An aspartate in the middle of an acidic loop is the landmark of this site on a bacterial ABM domain-containing protein, with a strand and a helical surface nearby. The binder was a 121-residue nanobody. The structures here are models, so read every effect on binding as a prediction rather than a measurement.

Target: MNNNIIEMLTFKIKKEVTEEKILKLSKAFEEALKREVNGFIKRSLSKDCIGNKWIELIWWDSMESASIALDKIPKTCEFKEYCSILEDDESPLIYLKEVTSV

Starting nanobody: QVQLVESGGGSVQAGGSLRLSCAASGYTDDILAMAWFRQAPGKGDERVAVILIIMRQKNYADSVKGRFTISQDNAKNTVYLQMNSLKPEDTALYYCASKSSLRDLDNMDNWGQGTQVTVSS

Here is the predicted structure of the unmutated complex.
């Protein structure tokens, strides 16, 4: 069993937001993740093939790093701008322990 | 300092609705989460609903899911709790809390004085 922590969030974007817009903001947000938290490993942003939800996965080297991100990232302008184009949602922020990977 | 002032409590018949408000004032720029808690007579505190201010993500206790809705008005630094289909077991002192960190949302930084909600059968 490895020690990687996967942060998972699902969301919808506001109807008027273009895919070009979210990809631009997503890239800026990714740069903030790399800048602010040393334990960031990688990120995947995926779109539901059939529905209209987006799924964000972020790999952290530990739960401690993920917790530090909870303090630092919400205060960045990149995160605030990224969140401004999302619809309100009740999906929880979920932390998963990676059991196996290939 | 952050000051939290609740309003909107009162008495209502079972099946009724109430809307609670929590206005934040003072140094509010660092608030990342706001929550509603309740304490019923002889019970411990229960976190009823949480909203992550920037992410606009919401979470509810199982006992109120589907009946209560938390929302925010950032222009007024105010969060609301819309309580529908009220039951006698919802009778409690409801109080607002805020935190400048997303860690450990059961231990909040600031607390309001509370507003009483009484639901009669």

Numbering runs sequentially along each chain, without an antibody scheme. At the start, the nanobody's CDR2 reached from the target's Phe79 and Cys83 to that aspartate, Asp89, while CDR3 lay against the target's Ser67, Leu70 and Asp71. Each step mutated the parent, meaning the best design so far. Mutated residues are always the nanobody's, and the partners they touch are the target's.

## Step 1: positions 57, 100 and 101

In Gln57→Ala/Ser100→Lys/Ser101→Asp, the glutamine had only grazed the target around Leu9 and Asp89, Ser100 had brushed Lys75, and Ser101 had hydrogen-bonded to Asp71. The variant scored below the parent, and its binding mode was uncertain. Like charges may have contributed, since the mutations would put lysine near Lys75 and aspartate near Asp71.

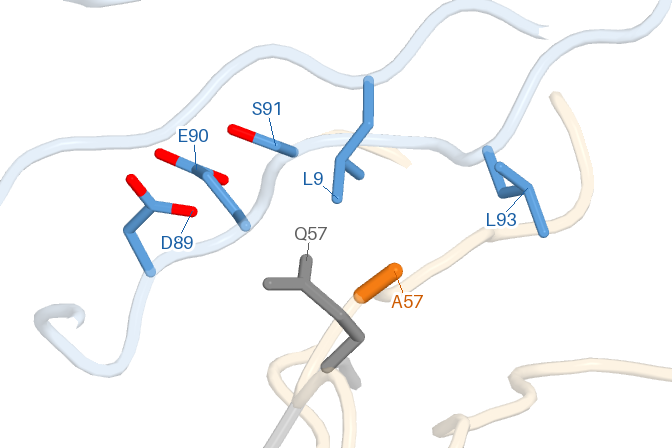
Gln57→Ala near the target's Leu9, Asp89 and Ser91, with the old side chain gray, the new one orange and target residues blue. Dashes in these pictures mark polar contacts in a single prediction; the text follows the consensus of the predictions, so the two can differ.

## Step 2: positions 56, 101 and 102

Arg56→Tyr/Ser101→Gly/Leu102→Asn replaced an arginine that paired with Asp88 and hydrogen-bonded to the backbone of Cys83 and Leu86. Ser101 had bonded to Asp71, and Leu102 had rested on Leu70. Predicted binding was much weaker, with no reliable placement. Both loops lost contacting side chains at once, so the blame could not be divided.

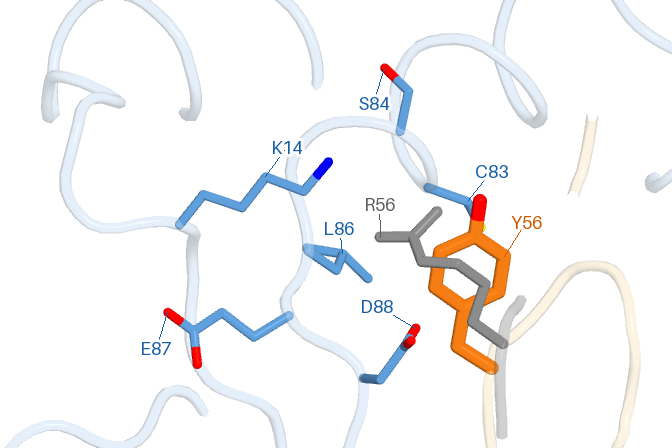
Arg56→Tyr beside the target's Cys83, Leu86 and Asp88.

## Step 3: positions 32, 56 and 57

Before Leu32→Asn/Arg56→Lys/Gln57→Arg, CDR1's Leu32 lay on Pro74, Arg56 held Asp88 and nearby backbone, and Gln57 made little contact. This combination came out far ahead in the prediction and became the parent.

Arg57 now lay against Leu9, Phe11 and Asp89, hydrogen-bonded to the Thr10 backbone and formed a salt bridge with Asp89. Lys56 gave up the Asp88 salt bridge but bonded to the backbone of Ser84 and Leu86, and its own main chain bonded to that of Asp89. Asn32 stayed on Pro74. Elsewhere, the nanobody's Met55 reached Leu9, Leu102 gained a main-chain bond to Leu70, and Arg103 paired with Glu64. Arginine plausibly suited position 57 because its long stem can cover nonpolar residues while its tip meets an acid, though no mutation was tested alone.

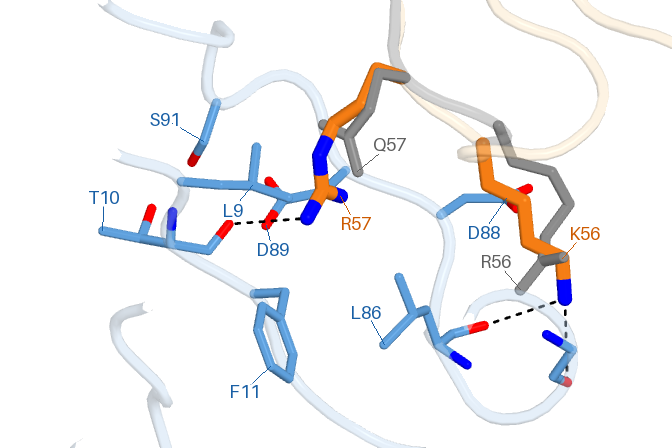
Arg56→Lys/Gln57→Arg among the target's Leu9, Thr10, Phe11, Leu86 and Asp89.

## Step 4: positions 56 and 103

Lys56→Asn/Arg103→Leu removed the lysine lying along Asp88 and the arginine bridging Glu64 and Asp71. It ranked far worse, and the model could not settle on a complex. Losing two positive charges against an acidic surface was a possible cause.

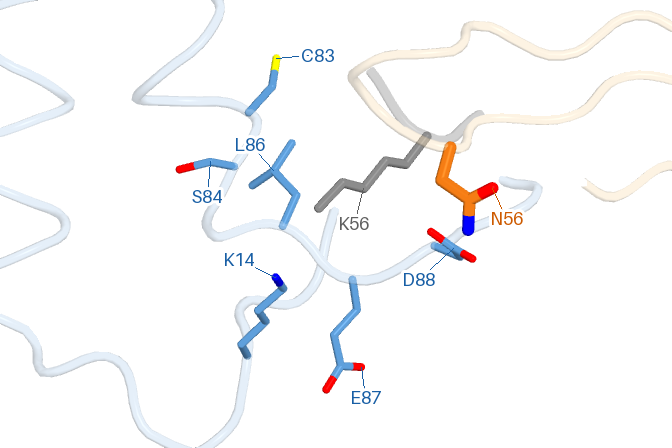
Lys56→Asn, overlaid on the parent's pose, near the target's Ser84, Leu86 and Asp88.

## Step 5: positions 54 and 57

Ile54→Ser/Arg57→Glu changed the isoleucine nestled against Phe79, Lys80 and Cys83, along with Asp89's salt-bridge partner. The score fell far below the parent's, and no trustworthy pose emerged. Serine offers little to a nonpolar patch and glutamate should repel Asp89, so either could have been responsible.

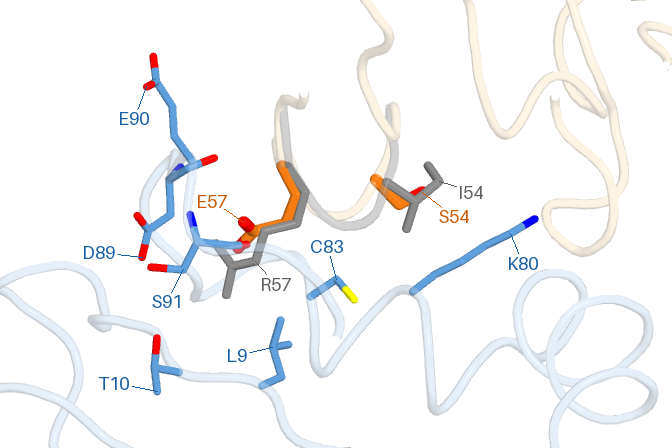
Ile54→Ser/Arg57→Glu, overlaid on the parent's pose, with the target's Leu9, Lys80, Cys83 and Asp89.

## Step 6: positions 57, 59 and 101

Going into Arg57→Asn/Asn59→Gln/Ser101→Thr, Arg57 linked the Leu9 strand to Asp89, Asn59 skimmed Pro92, and Ser101 bonded to Asp71. The variant finished far behind in the prediction, without a dependable structure. The other two changes were conservative, which made the short, neutral Asn57 the main suspect.

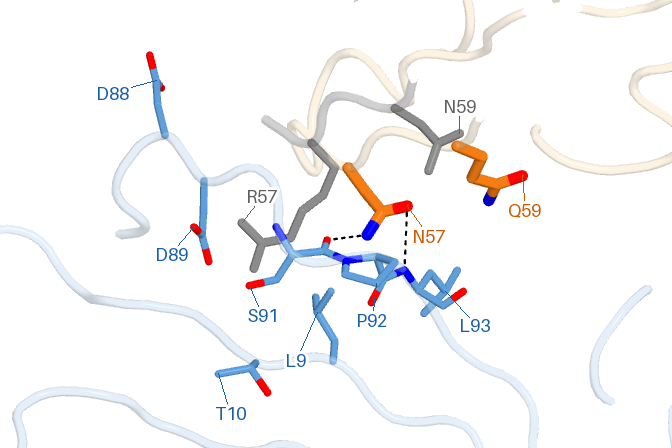
Arg57→Asn/Asn59→Gln near the target's Leu9, Asp89 and Pro92.

## Step 7: positions 54, 56 and 102

Ile54→Val/Lys56→Tyr/Leu102→Arg altered the contacts with the Phe79 patch, with the Ser84 and Leu86 backbone, and with Leu70 and Pro74, respectively. Predicted binding weakened sharply, and the docking was unresolved. Tyrosine may have fitted poorly where a flexible cation had been, or arginine may have been too polar for the leucine's spot.

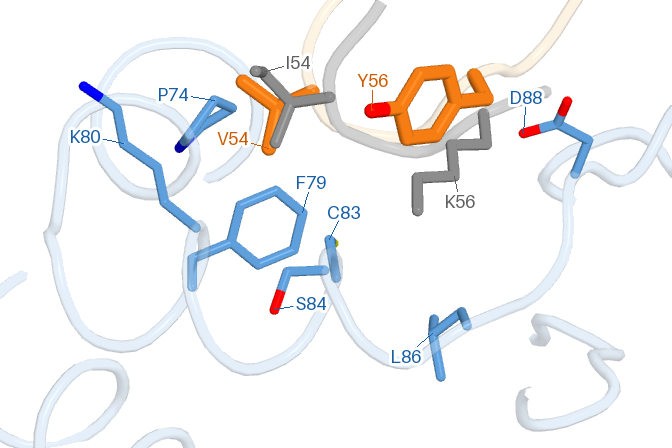
Ile54→Val/Lys56→Tyr with the target's Phe79, Cys83, Ser84 and Asp88.

## Step 8: position 103

Arg103→Asn took out the side chain that lay over Ser67 and formed salt bridges with Glu64 and Asp71. It scored about level with the parent, which was kept. Asn103 touched only Leu70, so those salt bridges were apparently dispensable in this background. Exposed ion pairs often add little because water competes for both partners.

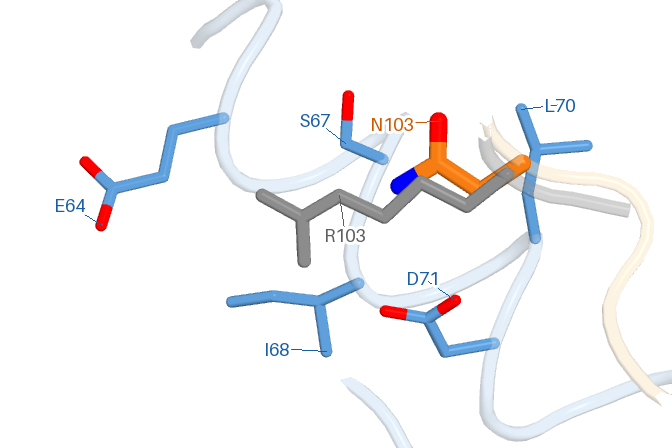
Arg103→Asn facing the target's Glu64, Ser67, Leu70 and Asp71.

## Step 9: position 56

Lys56→Gly stripped away a side chain that touched Asp88 and bonded to the Ser84 and Leu86 backbone, while sitting close to the like-charged Lys14. On its own, this mutation ranked far worse and left no convincing pose. Any relief from Lys14 was evidently outweighed, probably by lost contacts and glycine's extra flexibility.

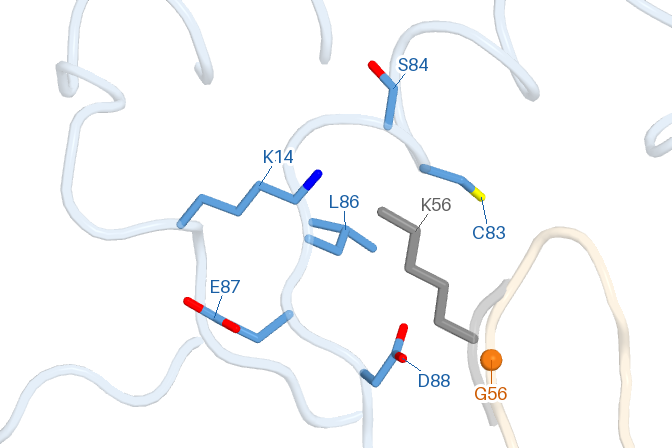
Lys56→Gly near the target's Lys14, Ser84, Leu86 and Asp88.

## Step 10: positions 100 and 101

Ser100→Asp/Ser101→Thr changed one serine with no lasting target contact and another that touched and hydrogen-bonded to Asp71. Predicted binding was stronger, and both mutations were carried forward. Thr101 kept the Asp71 interactions, while Asp100 found no steady partner. The nanobody's Asp30 gained a salt bridge to Lys80, and Arg103 picked up Leu70. A subtle reshaping of CDR3 was possible, but neither mutation could be credited individually. Thr101's presence here also suggested that it had not been the problem in step 6.

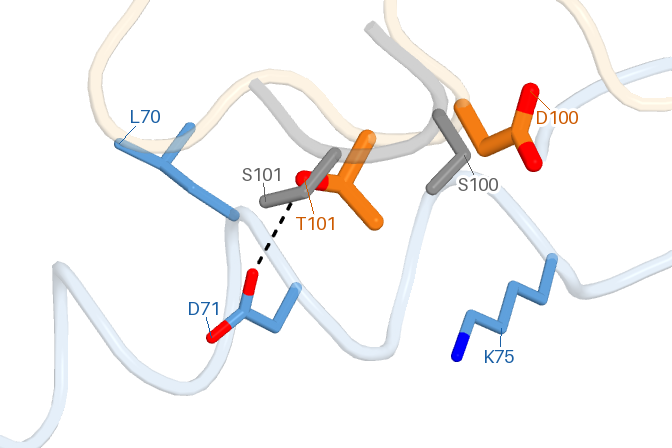
Ser100→Asp/Ser101→Thr near the target's Leu70, Asp71 and Lys75.

## Step 11: positions 57 and 103

Arg57→Lys/Arg103→Asn exchanged the arginine spanning Leu9, Phe11 and Asp89, and the one paired with Glu64 and Asp71. The pair came out behind in the prediction. Lys57 kept the Asp89 salt bridge and Thr10 bond and added bonds to Ser91, but lost its packing against Phe11 and Asp89. Asn103 hydrogen-bonded to Asp71 and the Ser67 backbone. Since Asn103 had been neutral in an earlier parent, the likelier lesson was that position 57 benefited from arginine's broad, flat tip as well as its charge.

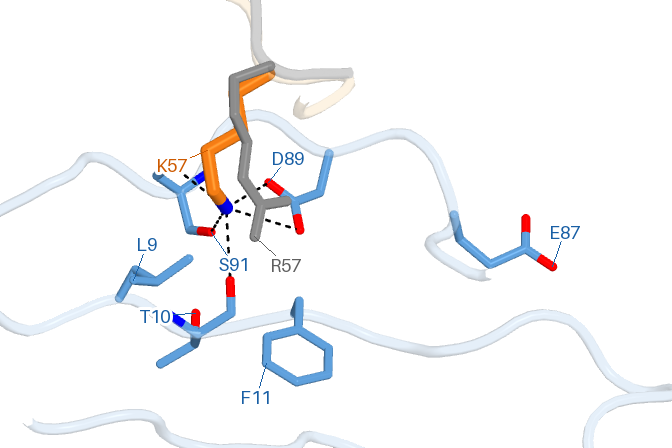
Arg57→Lys with the target's Leu9, Thr10, Phe11, Asp89 and Ser91.

## Step 12: position 54

Ile54→Val trimmed one carbon from the side chain contacting Phe79, Lys80 and Cys83. It scored above the parent and took its place. Valine touched the same residues, and the salt bridge from the nanobody's Asp30 to Lys80 disappeared, so the contacts did not explain the gain. The smaller side chain may simply have fitted more comfortably.

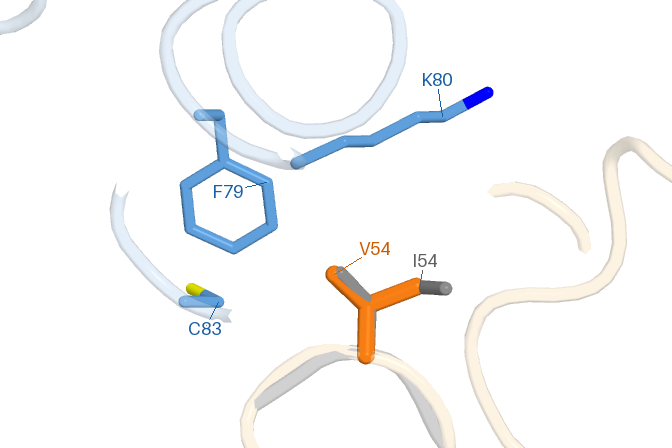
Ile54→Val against the target's Phe79, Lys80 and Cys83.

## Step 13: position 103

With Arg103→Gln, the residue replaced had covered Ser67 and Leu70 and paired with Glu64 and Asp71. The variant ranked worse. Gln103 bonded to Ser67 and touched Leu70, but the salt bridges were gone, as was the neighboring Thr101's hydrogen bond to Asp71. Arg57 added a bond to the Ser91 backbone. A looser hold around Asp71 may have mattered, although asparagine's earlier tolerance argued against charge alone.

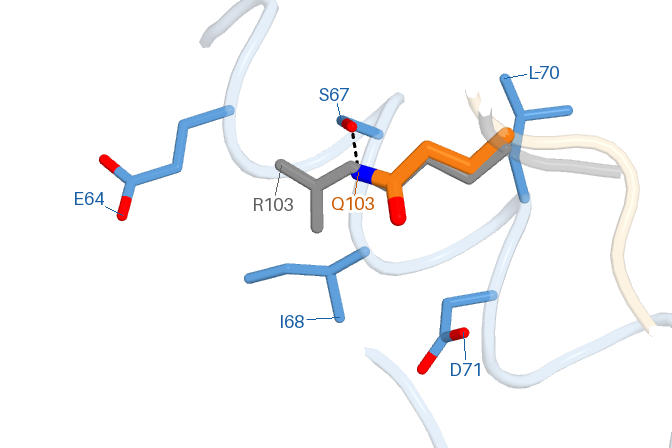
Arg103→Gln near the target's Glu64, Ser67, Leu70 and Asp71.

## Step 14: positions 57 and 58

Arg57→Leu/Lys58→Leu targeted two contacts with Asp89, the arginine's salt bridge and the lysine's main-chain hydrogen bond. Predicted binding was far weaker, and the nanobody had no well-defined position. Leucine could in principle cover Leu9, but its side chain cannot pair with an acid or bond to Thr10, which probably counted against it at 57.

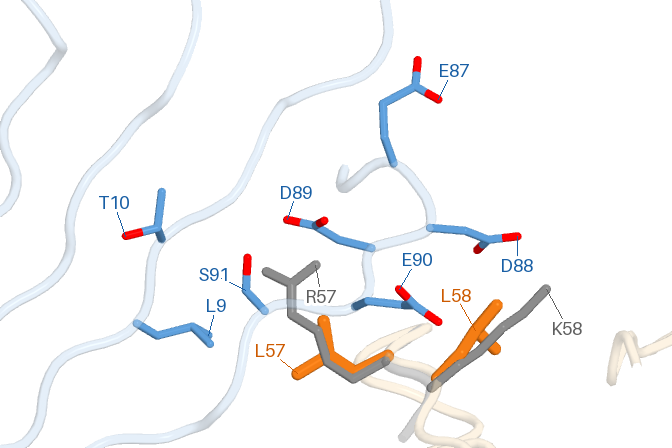
Arg57→Leu/Lys58→Leu beside the target's Leu9, Thr10 and Asp89.

## Step 15: positions 56, 58 and 103

Lys56→Arg/Lys58→Ser/Arg103→Leu changed two lysines whose main chains bonded to Asp89, plus the arginine facing Glu64 and Asp71. The ranking was essentially unchanged, and the parent stayed. Arg56 traded the Ser84 and Leu86 bonds for an Asp88 salt bridge, and Ser58 kept the main-chain bond, which needs no particular side chain. Leu103 rested on Ser67 and Leu70, while Thr101 lost its bond to Asp71. Offsetting effects were possible, but tolerance of Leu103 here pointed to Asn56 as the larger problem in step 4.

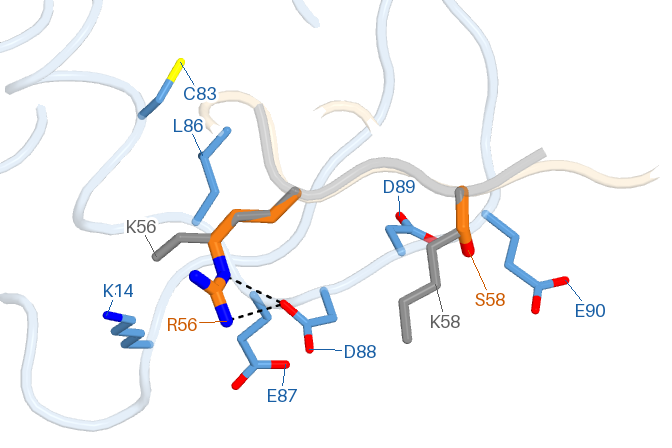
Lys56→Arg/Lys58→Ser along the target's Leu86, Asp88 and Asp89.

## Step 16: position 103

Arg103→Thr put a short, branched residue where arginine had reached Glu64, Ser67, Leu70 and Asp71. It scored far below the parent. Thr103 touched only Leu70, Thr101 lost its Asp71 bond, and Arg57 left Phe11 while gaining the Ser91 backbone. Asparagine had managed with equally little contact, so threonine's branching may have disturbed the loop and shifted the wider interface.

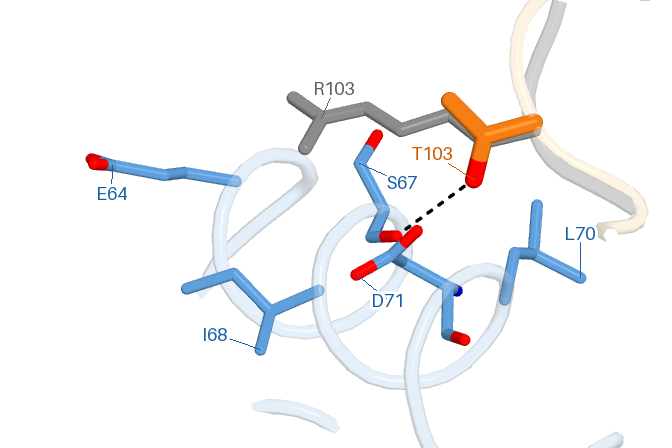
Arg103→Thr opposite the target's Glu64, Ser67, Leu70 and Asp71.

## The resulting design

The best design came from step 12 and carried Leu32→Asn/Ile54→Val/Arg56→Lys/Gln57→Arg/Ser100→Asp/Ser101→Thr. It ranked far better than the start, with a confidently modeled interface.

Final nanobody: QVQLVESGGGSVQAGGSLRLSCAASGYTDDINAMAWFRQAPGKGDERVAVILIVMKRKNYADSVKGRFTISQDNAKNTVYLQMNSLKPEDTALYYCASKDTLRDLDNMDNWGQGTQVTVSS

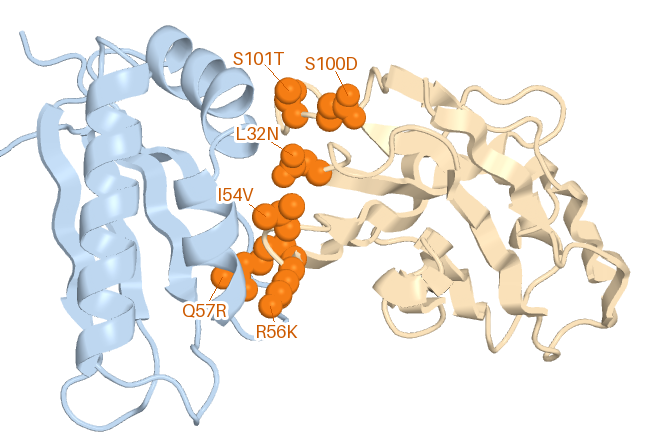
The final complex, with the target pale blue, the nanobody pale orange and side chains that differ from the start shown as orange spheres.

## What this target wants

The predictions favored a positively charged CDR2 along the target's acidic loop. Nanobody position 56 did best with lysine or arginine beside Asp88, and position 57 with arginine, covering Leu9 and Phe11 while pairing with Asp89. Position 58 contributed through its main chain. Next door, Val54 and Met55 supplied nonpolar contact with Phe79, and valine was preferred to isoleucine at 54.

In CDR3, the favored arrangement was a small hydroxyl side chain at 101 for Asp71, leucine at 102 against Leu70 and Pro74, and arginine at 103. Asparagine or leucine could stand in at 103 in some backgrounds, whereas glutamine and especially threonine scored lower.

The clearest things to avoid were glycine at 56 and threonine at 103. Other uncharged residues at 56, neutral or acidic replacements for Arg57, and polar residues at 54 or 102 also fared poorly in the predictions, though only in combination with other mutations.